Designing a nanobody against a DUF1905 domain protein

A tryptophan sits in a loop of our target, a DUF1905 domain-containing protein from Actinomycetes. The site around it includes several phenylalanines, a glycine-rich loop and a few lysines. Every structure and every effect on binding described here is a computational prediction, with no measurement behind it.

The target sequence is: MAEFEVDAPLWLTDNGSWVFLSLPFDLADEIDDLTRGRQGGFGSVRVEVTLGPSTWRTSLFPAKAQETYVLPVKKAVRTAAGVAPGDVVHVRLRLVDA

The starting nanobody is: EVQLVESGGGLVQAGGSLGLSCSASGLIFSDYMMGWYRQAPGKQREFVARIDVRGDTFYADTVKGRFTISRDNAKNTVYLQMNSLKPEDTAVYYCSSLDPEQDQYWGQGTLVTVSS

Computed backbone of the complex, before any changes:
Amino acid sequence: MAEFEVDAPLWLTDNGSWVFLSLPFDLADEIDDLTRGRQGGFGSVRVEVTLGPSTWRTSLFPAKAQETYVLPVKKAVRTAAGVAPGDVVHVRLRLVDA
Amino acid sequence: EVQLVESGGGLVQAGGSLGLSCSASGLIFSDYMMGWYRQAPGKQREFVARIDVRGDTFYADTVKGRFTISRDNAKNTVYLQMNSLKPEDTAVYYCSSLDPEQDQYWGQGTLVTVSS
Repeated sequence: MAEFEVDAPLWLTDNGSWVFLSLPFDLADEIDDLTRGRQGGFGSVRVEVTLGPSTWRTSLFPAKAQETYVLPVKKAVRTAAGVAPGDVVHVRLRLVDA
Repeated sequence: EVQLVESGGGLVQAGGSLGLSCSASGLIFSDYMMGWYRQAPGKQREFVARIDVRGDTFYADTVKGRFTISRDNAKNTVYLQMNSLKPEDTAVYYCSSLDPEQDQYWGQGTLVTVSS
């Protein structure tokens, strides 16, 4: 069971509809290594995420412009943690069901 | 309410091409990540292709180079162009959408049969 910790800023998409966190390149490379052989079947990497008081499951999505994985952070999680786009947040990620 | 309606499925010869469409209603289409999945009889539903809100595309390895996903936000439509079809591509193809709150919606599917 692989678990990681990330500090990164939340950012808002240009159309204002999504809030993401971009993974550091080193972590994205490690996740690619751990999920090799399964990438062709999934299109994304399933994770369990902890941010402040919230723990939930979601997917890491590859993003060409960011050259890494992006993690969507839904409104309920942001509200519970009192965070907004532009804030640096701390998250724990655990890879689930490879 | 969100509704996704697939069209374009049918019978096609191996090596042929087929284009699928998915019309969406009840949503602000440009806010949604859109994708295609498929399910062959007796198998689990599998990812085929995704196009995000910024236009970035991602494909399953089994279809990469043969299938192309695209979107037309003005028509609330996502497309899947399938070329060089193989019998292994036979499945019900489902359109899917994911909103920013991570609620996922599905169409009822369209059958694609590829004969050898």

Residues are numbered sequentially along each chain, without an antibody numbering scheme. Every mutation is in the nanobody, and each trial is compared with the parent sequence, meaning the best design so far.

We begin by changing Ser30 to Ile, Asp56 to Arg and Gln102 to Gly. The variant is predicted to bind much more weakly. In the parent sequence, these residues hydrogen-bond to the target's Asn15, Lys64 and Thr58, respectively. Glycine removes a side chain, and arginine brings positive charge toward a lysine. Either could hurt, but the variant has no reliable pose to inspect.

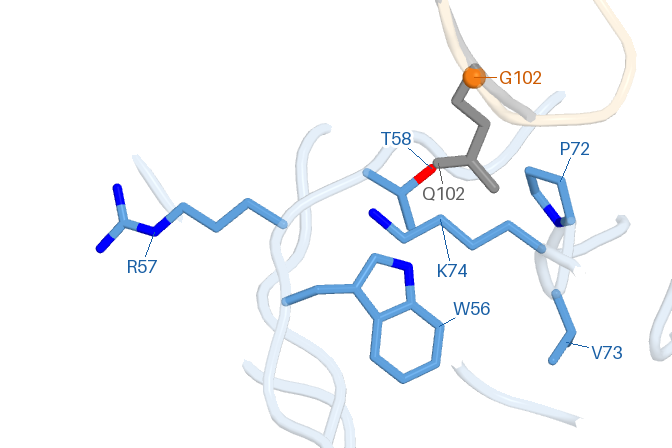
Gln102 to Gly, overlaid on the parent pose near the target's Thr58 and Pro72, with the old side chain gray, the new residue orange and the target blue. Dashes in these pictures mark polar contacts in a single prediction; the discussion ignores those that don't recur across predictions.

Trial 2 changes Asp31 to Tyr, Tyr32 to Asn, Val53 to Ile and Asp56 to Glu, and is predicted to bind much more tightly. In CDR1, Tyr31 keeps the backbone hydrogen bond to the target's Trp18 and extends its packing from Ser17 to Asn15. In CDR2, Ile53 reaches the target's Thr13 as well as Trp18, while Glu56 holds on to Lys64 and adds Ala63. Position 32 makes no lasting contact either way. Longer side chains plausibly cover more surface, though none can be credited alone. All four join the parent sequence.

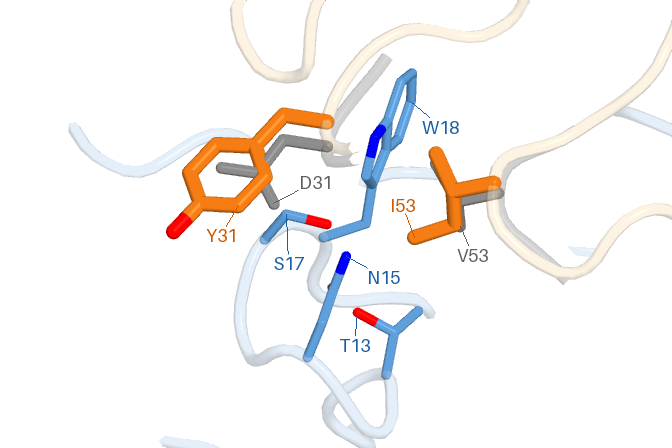
Asp31 to Tyr and Val53 to Ile, beside the target's Thr13, Asn15, Ser17 and Trp18.

Next comes Met33 to Leu, which is predicted to destabilize the complex severely. This CDR1 methionine lies against the target's Phe42 and Phe61, and with leucine the binding geometry becomes uncertain. Both are hydrophobic, so the slender, flexible shape of methionine may be what matters.

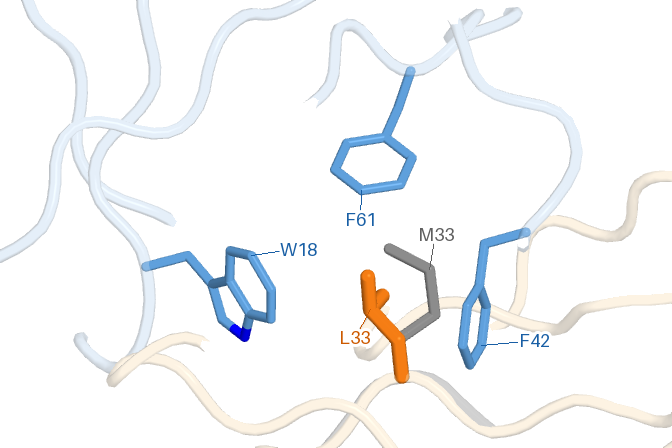
Met33 to Leu, overlaid on the parent pose among the target's Trp18, Phe42 and Phe61.

With Gln102 to Met, in trial 4, the nanobody is predicted to bind more tightly. This CDR3 position gives up its hydrogen bond to the target's Thr58, keeps touching Trp18 and Pro72, and gains Phe61. A nonpolar chain apparently suits these rings better than an amide does. Met102 is carried forward.

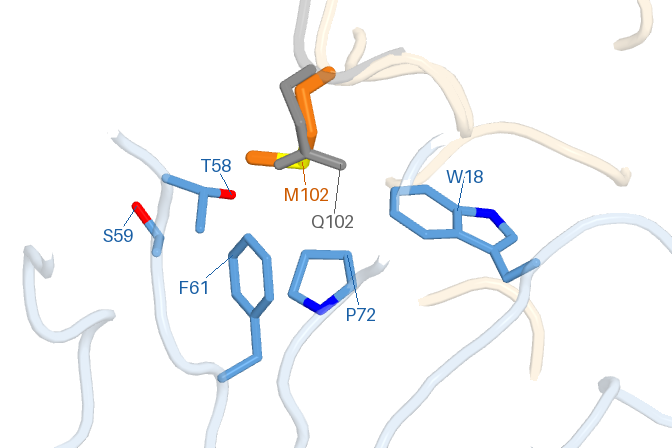
Gln102 to Met, with the target's Trp18, Thr58, Phe61 and Pro72.

Trial 5 combines Tyr31 to Leu, Met33 to Leu and Glu56 to Arg, a set predicted to be very damaging. No dependable pose emerges. Leu33 has already fared badly alone, so we learn little about removing the ring beside the target's Asn15 or reversing the charge beside its Lys64.

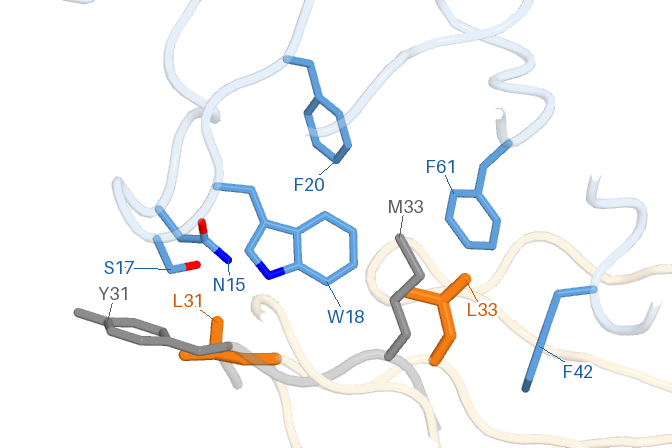
Tyr31 to Leu and Met33 to Leu, near the target's Asn15, Trp18 and Phe61.

Now take Arg54 to Leu, Phe58 to Tyr, Glu101 to Asn and Met102 to Phe. Much weaker binding is predicted. In the parent sequence, Arg54 hydrogen-bonds to the target's Gln66, Phe58 rests on Pro62, and Glu101 bonds to the backbone of Lys75. A rigid ring may fit poorly where Met102 lies, but without a trustworthy pose the cause stays open.

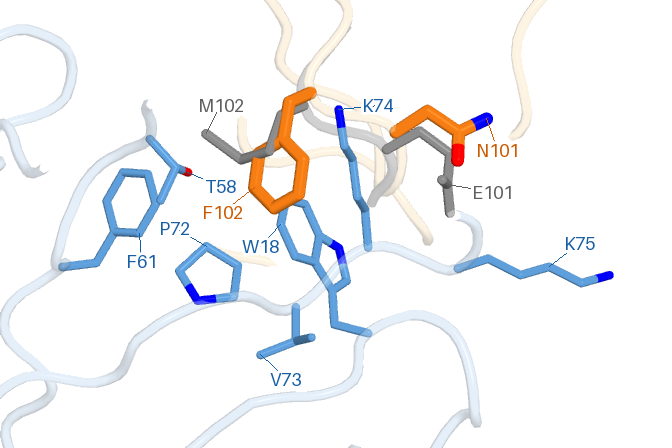
Met102 to Phe and Glu101 to Asn, near the target's Trp18, Phe61, Pro72 and Lys75.

Trial 7 brings Tyr31 to Arg, Arg54 to Asp and Leu98 to Arg, which together are predicted to destabilize the complex. Arg31 retains the backbone bond to the target's Trp18 but loses Asn15, and Asp54 lets go of Gln66. Where CDR3's Leu98 lay against the target's Trp18 and Phe61, arginine only grazes them. Trading that hydrophobic packing for a charged group is a plausible part of the cost.

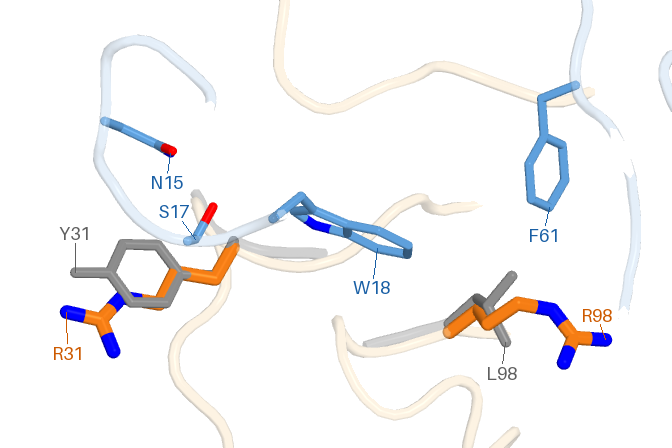
Tyr31 to Arg and Leu98 to Arg, with the target's Asn15, Ser17, Trp18 and Phe61.

Phe58 to Trp, Leu98 to Phe, Glu101 to Trp and Met102 to Leu make up trial 8, which is predicted to bind far more weakly. The model cannot place this variant with confidence. The set reshapes both CDR3 side chains that touch the target's Phe61 and removes the acid beside Lys75, so blame is hard to assign.

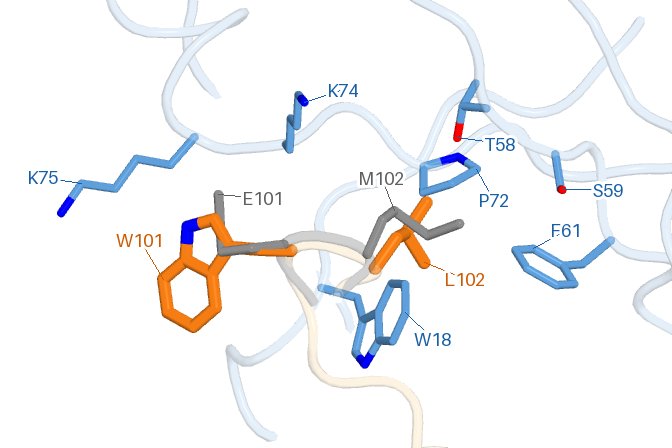
Met102 to Leu and Glu101 to Trp, overlaid on the parent pose near the target's Trp18, Phe61, Pro72 and Lys75.

In trial 9 we have Tyr31 to Phe, Met33 to Phe, Arg50 to Asn and Pro100 to Phe. These are predicted to be strongly damaging. In the parent sequence, Met33 and Arg50 meet the target's Phe61, while Pro100 sits against Ser17 and Trp18. New rings might crowd this aromatic surface, though the pose is too uncertain to tell.

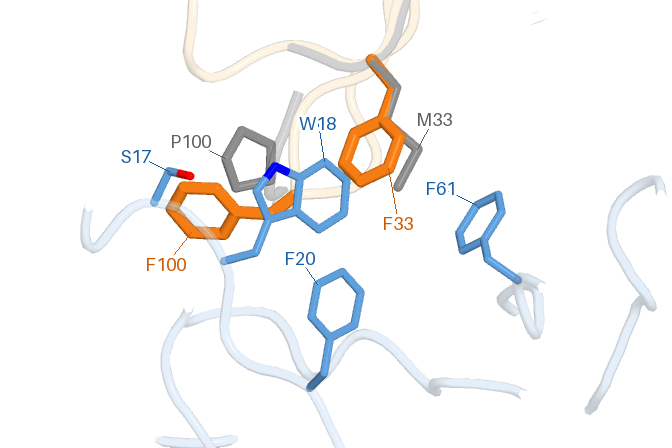
Pro100 to Phe and Met33 to Phe, overlaid on the parent pose near the target's Ser17, Trp18, Phe20 and Phe61.

Trial 10 changes Arg54 to Glu, Thr57 to Glu and Phe58 to Trp, all in CDR2, and is predicted to be advantageous. Phe58 touched only the target's Pro62, whereas tryptophan spreads over Pro62, Ala63 and Lys64 and hydrogen-bonds to the Pro62 backbone, which a phenyl ring cannot do. Position 57 goes from brushing Lys64 to bonding with it through the nanobody's backbone. Elsewhere, framework Tyr37 engages the target's Gly41 and Phe42, and Arg50 leaves Phe61. Glu54 loses the Gln66 bond and approaches the target's like-charged Asp14, so it may just be a passenger. All three are kept. Trp58 also appeared in trial 8, a reminder that a group's outcome is no verdict on each member.

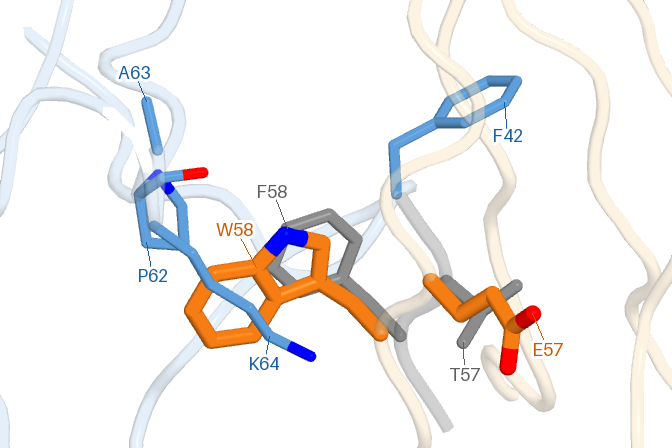
Phe58 to Trp and Thr57 to Glu, alongside the target's Pro62, Ala63 and Lys64.

Ser97 to Asn, on its own, is predicted to destabilize the complex greatly. This CDR3 serine makes only glancing contact with the target's Phe42, and the variant has no convincing pose. So faint a contact does not explain the loss, though space may be tight.

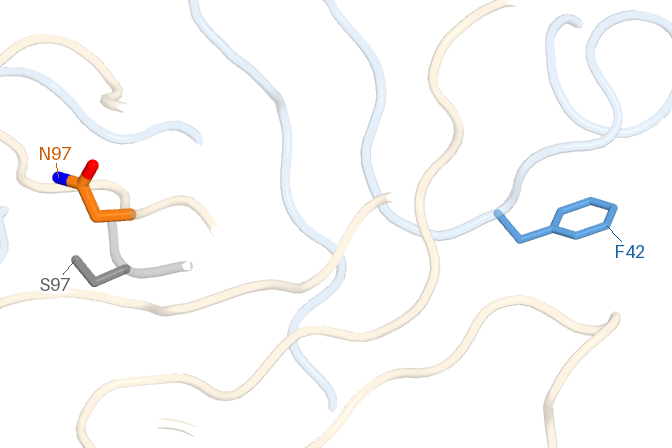
Ser97 to Asn, near the target's Phe42.

For trial 12, with Ser30 to Tyr, Gly35 to Leu and Ser96 to Pro, the prediction is much weaker binding. Ser30 uses its backbone to bond to the target's Asn15, while Gly35 and Ser96 skim Phe42. Added bulk or a proline could disturb the nanobody's own structure, but there is no settled pose to check.

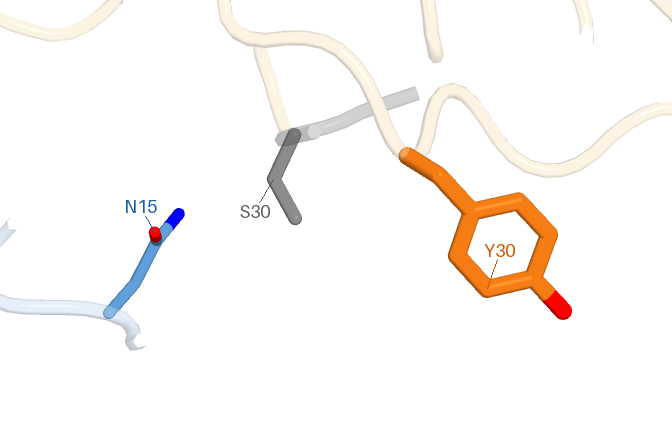
Ser30 to Tyr, overlaid on the parent pose beside the target's Asn15.

Arg50 to Leu, Glu56 to Asp and Leu98 to Tyr come next, and are predicted to be highly damaging. Arg50 in CDR2 hydrogen-bonds to the target backbone at Phe42 and Pro62, which a leucine side chain cannot reproduce. Aspartate shortens the reach toward the target's Lys64, and tyrosine adds bulk among Trp18, Phe42 and Phe61. With the pose unresolved, these remain possibilities.

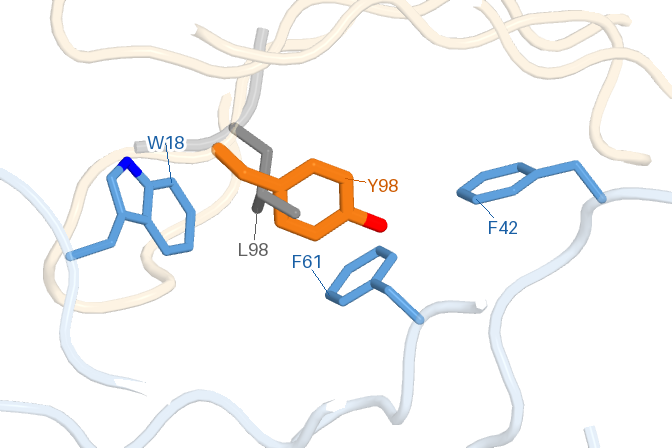
Leu98 to Tyr, among the target's Trp18, Phe42 and Phe61.

Trial 14 is Gly35 to Ser, and the variant is predicted to bind much more weakly. Position 35 loses its light touch on the target's Phe42. Further away, Tyr37 loses its contact with Gly41 and its bond to the Phe42 backbone, and Tyr31 slips off Asn15. Even a small side chain here seems to shift how the nanobody sits, consistent with the variant carrying Leu35.

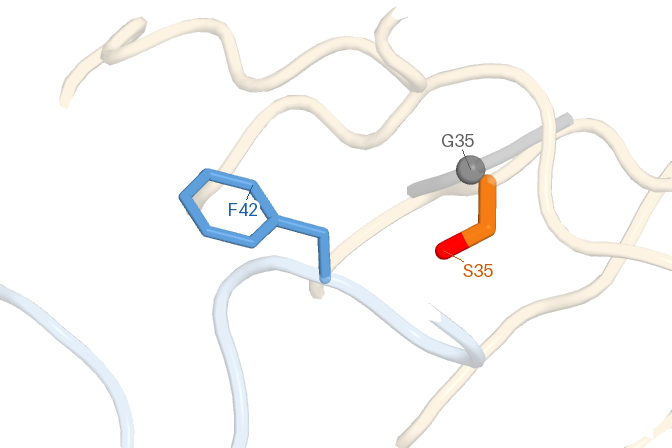
Gly35 to Ser, near the target's Phe42.

Changing Arg50 to Asn, Ile53 to Glu and Trp58 to Phe is predicted to destabilize the complex sharply. No credible pose is found. The mutations shorten or remove the groups that bond to the target's Pro62 backbone and put a charge where isoleucine met Thr13 and Trp18, any of which could contribute.

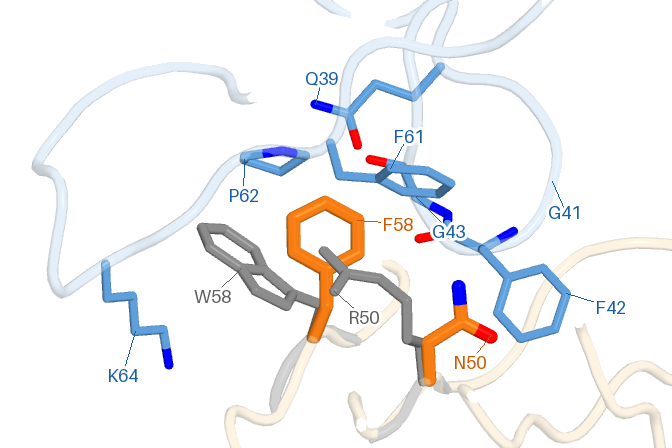
Arg50 to Asn and Trp58 to Phe, overlaid on the parent pose near the target's Phe42, Pro62 and Lys64.

Trial 16, with Met33 to Tyr, Ile53 to Pro and Pro100 to Gln, is predicted to bind far more weakly. Tyr33 reaches the same target rings as methionine, but Pro53 loses Thr13 and hardly meets Trp18, and Gln100 loses Ser17. The nanobody's Leu98 also leaves Trp18, and Ser30 drops its bond to Asn15. Glu56 gains Ala63, but the looser hold on the tryptophan loop probably outweighs that.

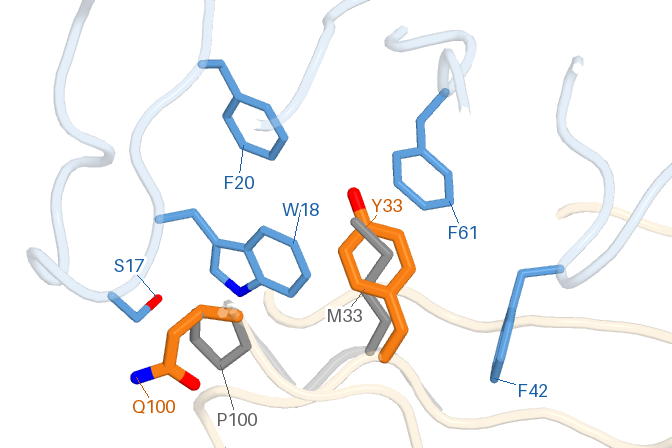
Met33 to Tyr and Pro100 to Gln, with the target's Ser17, Trp18, Phe42 and Phe61.

The best design overall is the one from trial 10, which also carries the mutations from trials 2 and 4. It has a confidently modelled interface and is predicted to bind much more tightly than the starting nanobody.

Its sequence is: EVQLVESGGGLVQAGGSLGLSCSASGLIFSYNMMGWYRQAPGKQREFVARIDIEGEEWYADTVKGRFTISRDNAKNTVYLQMNSLKPEDTAVYYCSSLDPEMDQYWGQGTLVTVSS

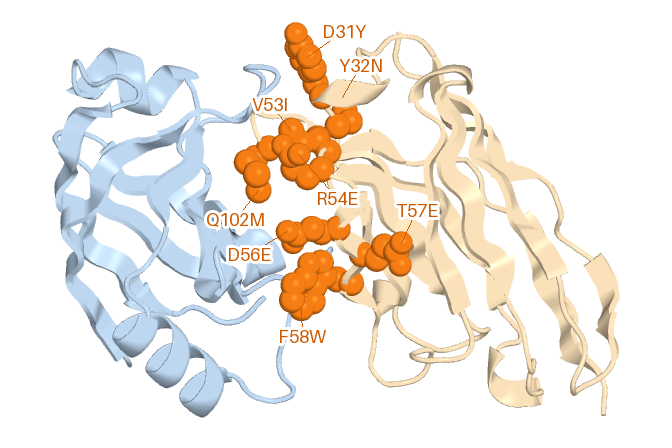
The final complex, with the target pale blue, the nanobody pale orange and the side chains that differ from the start as orange spheres.

So what does this target want? The predictions favor flexible or compact hydrophobic side chains against its Trp18, Phe42 and Phe61, supplied by the nanobody's Met33, Leu98 and Met102. The single mutations make the clearest case for the two methionines. The favored design also covers the tryptophan loop with Tyr31, Ile53 and Pro100, and meets the glycine-rich loop with Tyr37 and Phe47. Its polar groups mostly find the target's backbone: Arg50 at Phe42 and Pro62, Trp58 at Pro62, Glu56 at Lys64 and Ala65, and Glu101 at Lys75.

The predictions argue against leucine at nanobody position 33 and against enlarging Gly35 or Ser97, however little those two seem to touch. More tentatively, since the evidence comes from combined mutations, they disfavor replacing Arg50, putting a positive charge at 56 or 98, and adding rings at 33, 98, 100 or 102.